Reading an antibody interface on a fungal adenosine 5'-monophosphoramidase

The target is a fungal adenosine 5'-monophosphoramidase, possibly a single domain of the full protein. The binder is an antibody Fv, made of a heavy and a light variable domain.

Target sequence: MKVFESDKTYAFLDINPLSYGHALVIPKYHGAKLTDVPDEHLEELLPVASRIAKATGSENFNILQNNGRIAHQVVDHVHVHMIPKPNEEEGLGVGWPQQQGNKEKLTKLQEEIKSKI

Starting design: VH: DVQLQESGPSLVKPSQTLSLTCSVTGDTNEYSVYSWIRKFPGNRLEYMGYVWVANVGYYNPSLKSRISITRDTSKNQYYLDLNSVTTEDTATYYCANLLQGYWGQGTLVTVSA VL: DIVLTQSPATLSVTPGNSVSLSCRASQSVDNFLHWYQQKSHESPRLLIKAASQRMSGIPSRFSGSGSGTDFTLSINSVETEDFGMYFCQQTFEEPETFGGGTKLEIK

Modelled complex:
Amino acid sequence: MKVFESDKTYAFLDINPLSYGHALVIPKYHGAKLTDVPDEHLEELLPVASRIAKATGSENFNILQNNGRIAHQVVDHVHVHMIPKPNEEEGLGVGWPQQQGNKEKLTKLQEEIKSKI
Amino acid sequence: DVQLQESGPSLVKPSQTLSLTCSVTGDTNEYSVYSWIRKFPGNRLEYMGYVWVANVGYYNPSLKSRISITRDTSKNQYYLDLNSVTTEDTATYYCANLLQGYWGQGTLVTVSA
Amino acid sequence: DIVLTQSPATLSVTPGNSVSLSCRASQSVDNFLHWYQQKSHESPRLLIKAASQRMSGIPSRFSGSGSGTDFTLSINSVETEDFGMYFCQQTFEEPETFGGGTKLEIK
């Protein structure tokens, strides 16, 4: 069920969708995780997902990209889900188990990240 | 029921390309992942790679310069090409849908002068 | 690559007795470890997925346990049809890898 193709990107409808219009957008370049794919092969993914969301008339939707088995990735090729959320019952259900923040640890983490990117 | 059948030559000469076909019946999921695995004499199994939608896929780095795995969705067929074979490529070759646990019967390919 | 080490290489057993087959991973694979049976001249058959989930149609005498690096396939009251090769496989990270196998044979 292809809906888009370029020299770098392929997009198709999920045949077992979470909601009507659930689509997948993938790079043609192979990488298991987002961090394994060069930026040039990632740059079209979100724009294409946005165009598909518009084409389905989705006012509310989720963008989901899983990396690794414990993050619920089943196929070891980067794929970006666009999942319409037409009501509270359909689409992606998300948990949001917040943790207590620690300002000192967060400041140290901020500095560490900035030095490495 | 899903059935997988490997086909191709049983004898290939060194330096040539080994080409195999996996024919699949009964799988209606066009997004299935199909893999190639080989079993060497002595029962060692090696994962070779897979193909998914749009001929995207993965190749084991040990084979990356020599291997190609492709598909023809209209025929529900999956292809393995292994270039520049040597006698060490002698093995039984399987295609499989590993997520669902479906395997072909395997085909023995001997690489010999 | 994640190395899977199976032991013993050969296990001789009298039908009716129980056995345990070991698979040890060189690093954690969480529960993404699977067990296959391969009889002579047959294709591999998936017995257990995700360390402990028995596949449909597999007799209840087969069970799997473990997580992380140490995994066990148990066969209670071995039957004559159970003799053959047993392989473990990890799918935690690429490349997927297999163990060297355990041959289960009649004593």

The site combines strand and loop. The target's strands supply a largely hydrophobic surface that includes Tyr10, Phe12 and Ile26. Its loops add Ile15, His30, Arg69, Ile70 and the stretch from Val74 to His79, which holds the acidic Asp76. Residues are numbered sequentially along each chain, not by an antibody scheme, and binder residues are labelled heavy or light.

All structures and binding effects described here are predictions, and none has been measured. In each round, a script makes one or more substitutions in the running best, and the variant is compared with it.

Round 1 tries light E94D, which ranks worse. In CDR-L3, light Glu94 hydrogen bonds to the target's His30 while lying against Asp76, a like charge. Aspartate is one carbon shorter and loses the hydrogen bond, yet stays close to Asp76. It seems to keep the cost of the charge without the benefit, and a new contact between heavy Tyr50 and the target's Val75 does not compensate.

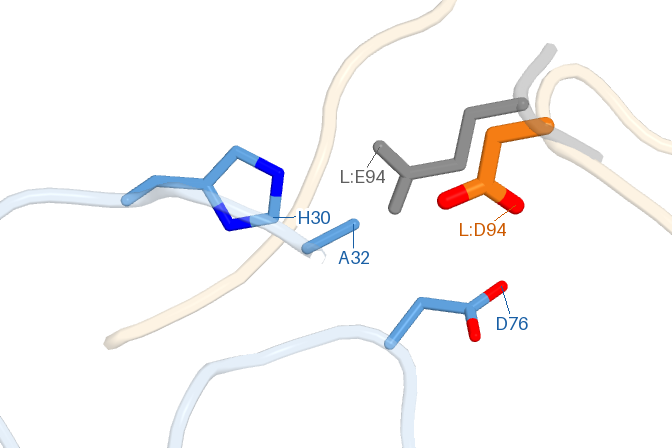
Light E94D near the target's His30, Ala32 and Asp76, with the old side chain in gray, the new one in orange and target residues in blue. Each close-up shows one of several predicted models, with close polar atoms joined by dashes; the description keeps to bonds found in a majority of the models.

Round 2 brings heavy W52T, and the calculation strongly disfavors it. Heavy Trp52, in CDR-H2, spreads its indole ring across the target's Phe12, Ile26, Val75, His77 and His79. With threonine there, the complex cannot be modelled with confidence. A small polar side chain probably leaves too much of this surface uncovered.

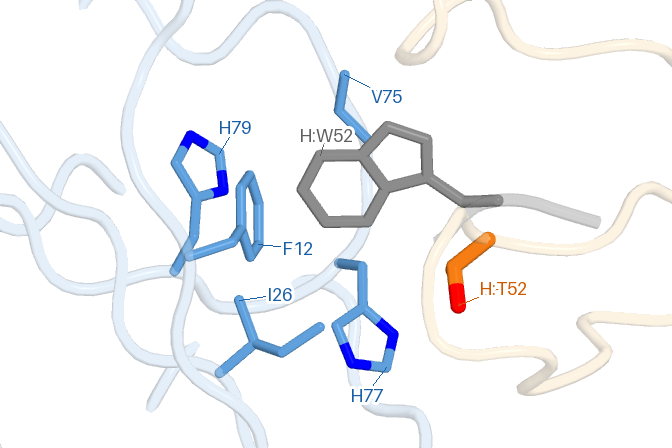
Heavy W52T laid onto the earlier design's pose, with the target's Phe12, Ile26, Val75, His77 and His79.

Heavy E30P, in round 3, ranks about the same. The CDR-H1 glutamate hydrogen bonds to the backbone of the target's Met1, whereas proline rests against Ile15. Either the two interactions are of similar value or neither matters much. The glutamate stays.

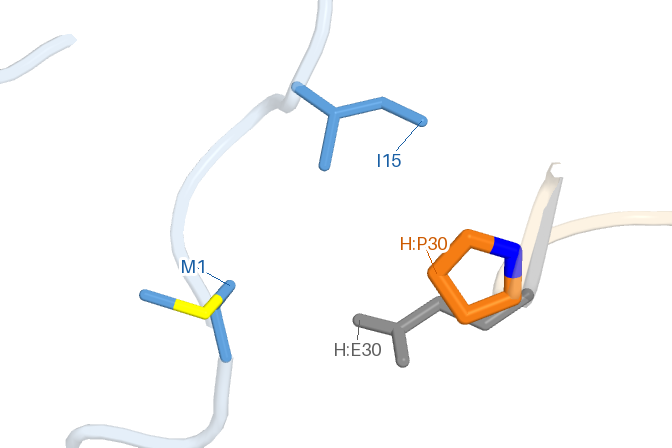
Heavy E30P beside the target's Met1 and Ile15.

Round 4 moves one residue along to heavy Y31L, again with no real change in rank. Heavy Tyr31 hydrogen bonds to the target backbone at Met1 and Leu13 and lies over the segment from Phe12 to Ile15. Leucine gives up the hydrogen bonds but still touches Phe12, Asp14 and Ile15. This suggests that the tyrosine's ring and hydroxyl offer little net advantage over simple packing. Leucine is not carried forward.

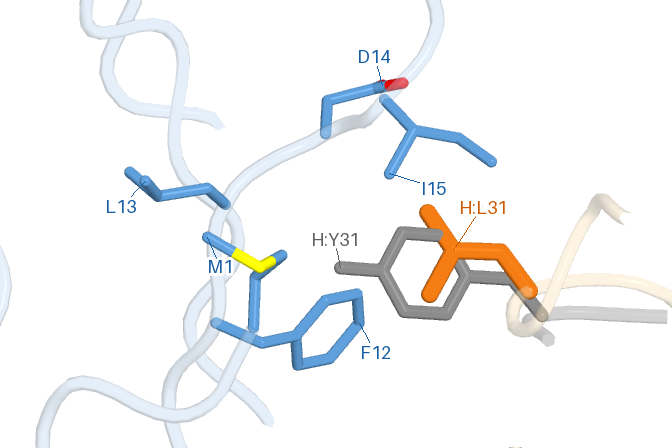
Heavy Y31L with the target's Met1, Phe12, Leu13, Asp14 and Ile15.

In round 5, heavy G57E ranks far worse. Heavy Gly57, in CDR-H2, uses its backbone to hydrogen bond with the target's His30. The glutamate variant has no reliable docked structure, so its contacts cannot be read. Glycine can adopt backbone angles that other residues resist, and the loop may depend on that freedom.

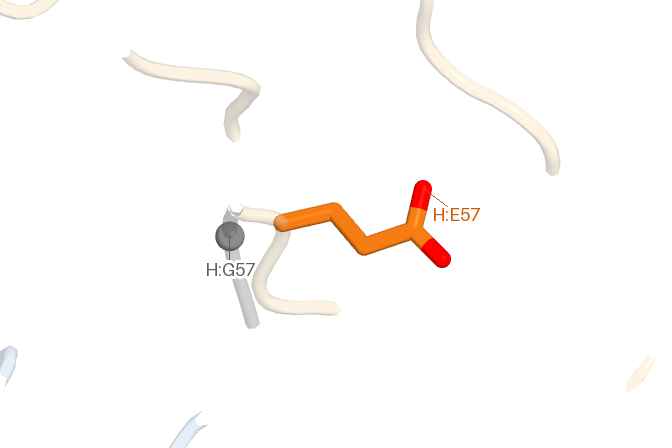
Heavy G57E, with no target residue close enough to be drawn.

Heavy W52V follows in round 6 and is heavily disfavored by the calculation. As with threonine, the tryptophan's broad contact gives way to an uncertain binding pose. Valine is about the size of threonine but nonpolar, so hydrophobicity alone appears insufficient. The position likely needs the area of a large, flat ring.

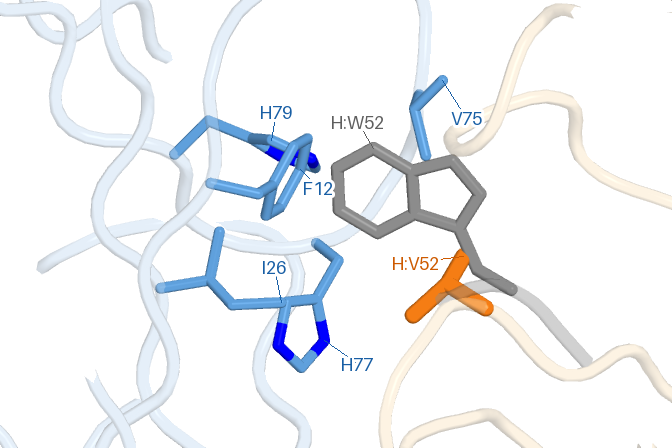
Heavy W52V among the target's Phe12, Ile26, Val75, His77 and His79.

Round 7 tests heavy G57V, which ranks worse. The backbone hydrogen bond to the target's His30 fades to a glancing contact, and the neighboring heavy Val56 loses its packing against Ile26. Since both a charged and a nonpolar replacement fall behind, the likely issue is that a side chain here disturbs the shape of the loop.

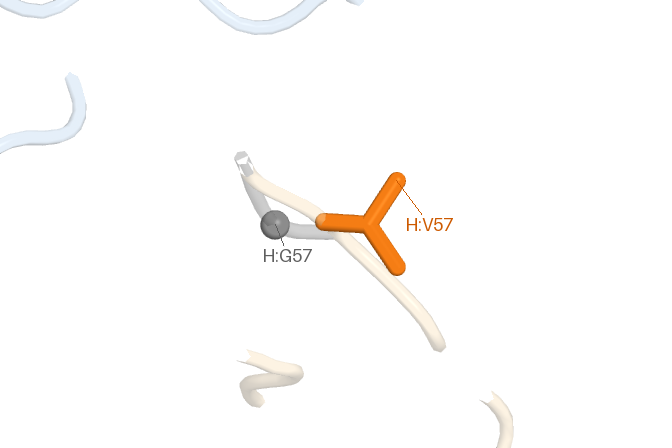
Heavy G57V, without any target residue near enough to show.

Round 8 combines heavy E30V + Y50R, and the pair ranks far worse. Before the change, heavy Glu30 bonds to the backbone of the target's Met1, and heavy Tyr50, in CDR-H2, to that of Asp76. Afterwards, no trustworthy pose emerges. Arginine might look like a natural partner for an aspartate, but the tyrosine was engaging the backbone, not the charge. The tolerance for proline at heavy position 30 casts suspicion on Y50R, although neither substitution is tested alone.

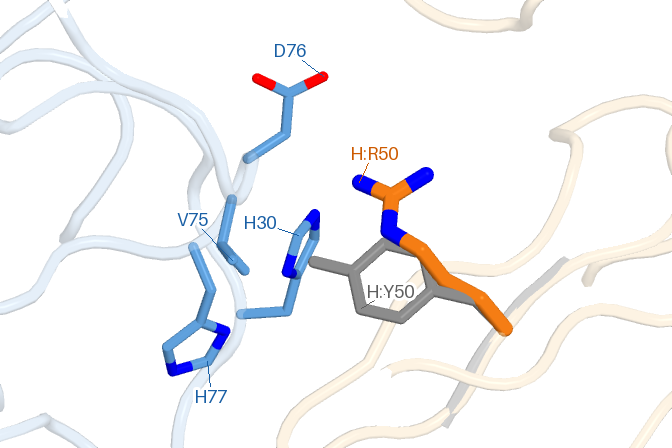
Heavy Y50R laid onto the earlier design's pose, near the target's His30, Val75, Asp76 and His77.

With heavy V56Y in round 9, the design ranks much worse. Heavy Val56 nestles against the target's Ile26, Lys28 and His77, and the tyrosine variant cannot be placed confidently on the target. A plausible reading is that the space suits a compact side chain and an aromatic ring crowds it.

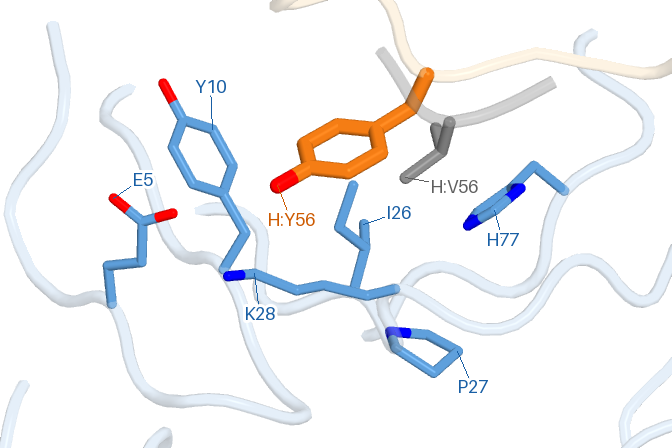
Heavy V56Y with the target's Glu5, Tyr10, Ile26, Pro27, Lys28 and His77.

Round 10 tries heavy Y31Q, which is favored by the calculation. Glutamine keeps the tyrosine's packing on the target's Phe12 and Ile15 and its hydrogen bond to the Leu13 backbone, while trading the bond at Met1 for one to the Ile15 backbone. Heavy Trp52 also gains contact with the target's Leu24. An amide can both donate and accept hydrogen bonds, which may suit this exposed backbone better than either tyrosine or leucine does. The variant becomes the running best.

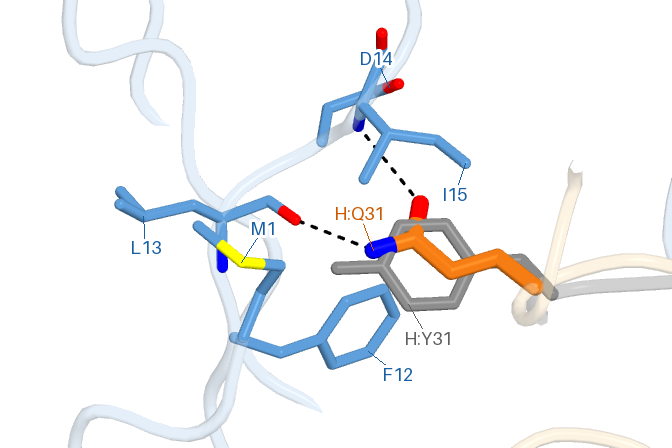
Heavy Y31Q alongside the target's Met1, Phe12, Leu13, Asp14 and Ile15.

In round 11, light T91I + E96Y ranks better. Both positions lie in CDR-L3. Light Ile91 keeps the backbone hydrogen bond that threonine made to the target's Arg69. In the round 10 design, light Glu96 forms a salt bridge with Arg69 but also sits near the like-charged Asp76. Tyrosine gives up the salt bridge and instead packs against Asp76 and hydrogen bonds to it. Replacing repulsion with a neutral donor could explain the gain, but the contributions of the two substitutions cannot be separated. Both join heavy Y31Q in the running best.

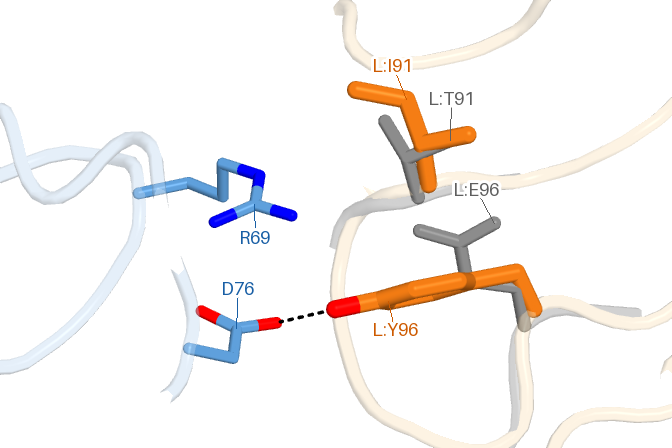
Light T91I + E96Y with the target's Arg69 and Asp76.

Light F92E, in round 12, leaves the ranking essentially unchanged. Light Phe92, in CDR-L3, leans on the target's Arg69. Glutamate only grazes Arg69 and Asp76, forming no salt bridge, and light Asp30 loses contact with Ile70. The contacts do not explain why these losses cost so little. Phenylalanine is retained.

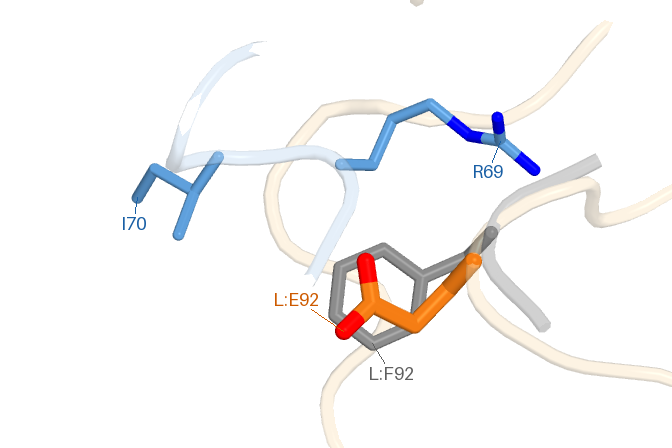
Light F92E near the target's Arg69 and Ile70.

Round 13 pairs heavy Q31Y + light E94L, and the calculation disfavors the result. The restored tyrosine returns to its earlier contacts, and heavy Trp52 lets go of the target's Leu24. Light Leu94 still packs against Asp76, now without a like charge, but cannot hydrogen bond to His30. Heavy Gly57 also loses its bond to His30, while heavy Tyr50 gains one and light Tyr96 gains a bond to Arg69. Undoing round 10 may be enough to account for the decline, so the effect of the leucine remains uncertain.

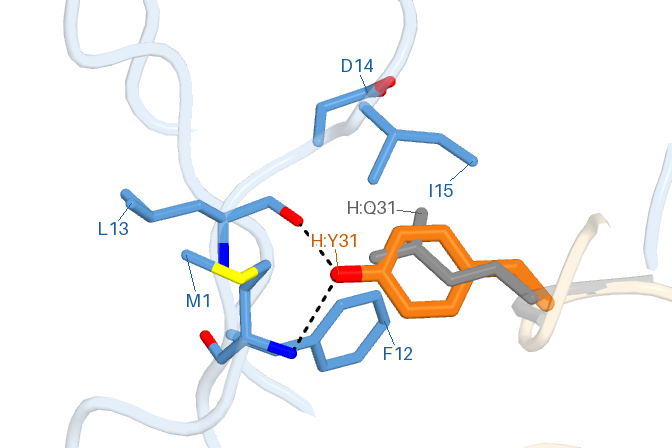
Heavy Q31Y with the target's Met1, Phe12, Leu13, Asp14 and Ile15.

Round 14 makes light F92S, which ranks level with the running best and is not kept. Like glutamate, serine merely brushes the target's Arg69 and Asp76. With aromatic, acidic and small polar residues all faring alike, the phenylalanine's packing on Arg69 seems to contribute little.

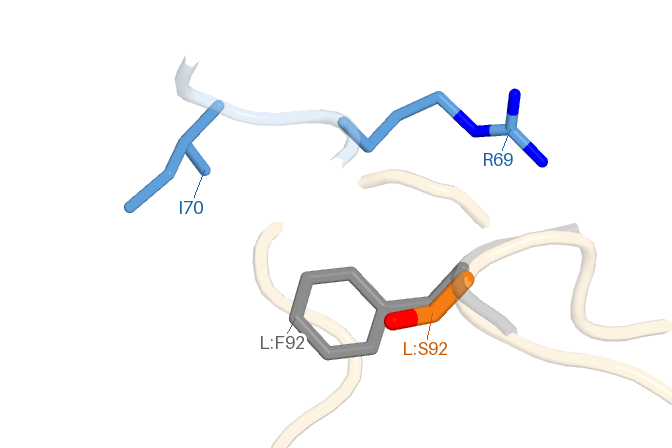
Light F92S beside the target's Arg69 and Ile70.

Light D30N, in round 15, is neither favored nor disfavored by the calculation. The CDR-L1 aspartate rests on the target's Ile70, while asparagine makes only faint contact, and light Tyr96 loses its packing against Asp76. The charge at light position 30 appears unimportant, and the running best stands.

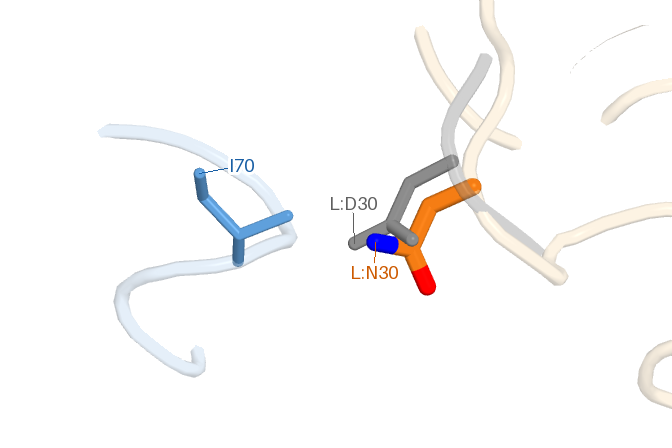
Light D30N next to the target's Ile70.

The best design overall is the one from round 11, carrying heavy Y31Q and light T91I + E96Y. It ranks far better than the starting design, and its interface is predicted with confidence.

Final design: VH: DVQLQESGPSLVKPSQTLSLTCSVTGDTNEQSVYSWIRKFPGNRLEYMGYVWVANVGYYNPSLKSRISITRDTSKNQYYLDLNSVTTEDTATYYCANLLQGYWGQGTLVTVSA VL: DIVLTQSPATLSVTPGNSVSLSCRASQSVDNFLHWYQQKSHESPRLLIKAASQRMSGIPSRFSGSGSGTDFTLSINSVETEDFGMYFCQQIFEEPYTFGGGTKLEIK

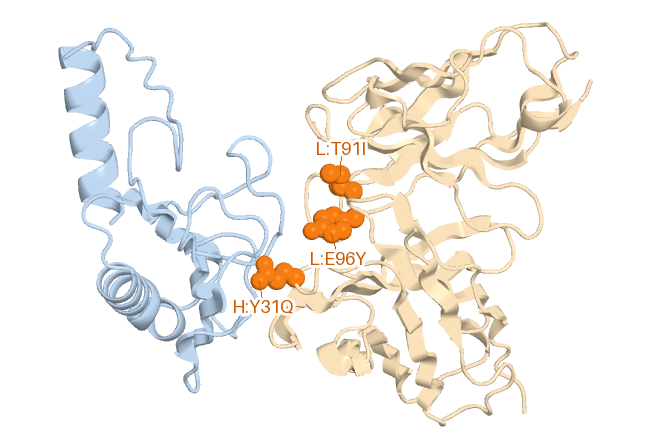
The whole final complex, with the target in pale blue, the binder in pale orange and the side chains that differ from the start as orange spheres.

For this target, the predictions favor an interface built around heavy CDR-H2: a large aromatic ring at position 52 over the target's Phe12, Ile26 and nearby residues, a compact side chain at 56, and glycine at 57 beside His30. Heavy Tyr50 seems worth keeping, though the evidence comes from a double substitution. At heavy position 31, they prefer glutamine, whose amide can pair with the target backbone at Leu13 and Ile15.

On the light chain, they favor Ile91 together with Tyr96, a neutral hydrogen-bonding partner for the target's Asp76, and a residue at 94 that can reach His30, as glutamate does. Heavy position 30 and light positions 30 and 92 tolerate the single substitutions tried. The changes the predictions warn against are shrinking heavy Trp52, putting a bulky ring at heavy 56, adding a side chain at heavy 57, and shortening light Glu94 so that its charge stays near Asp76 while its hydrogen bond is lost.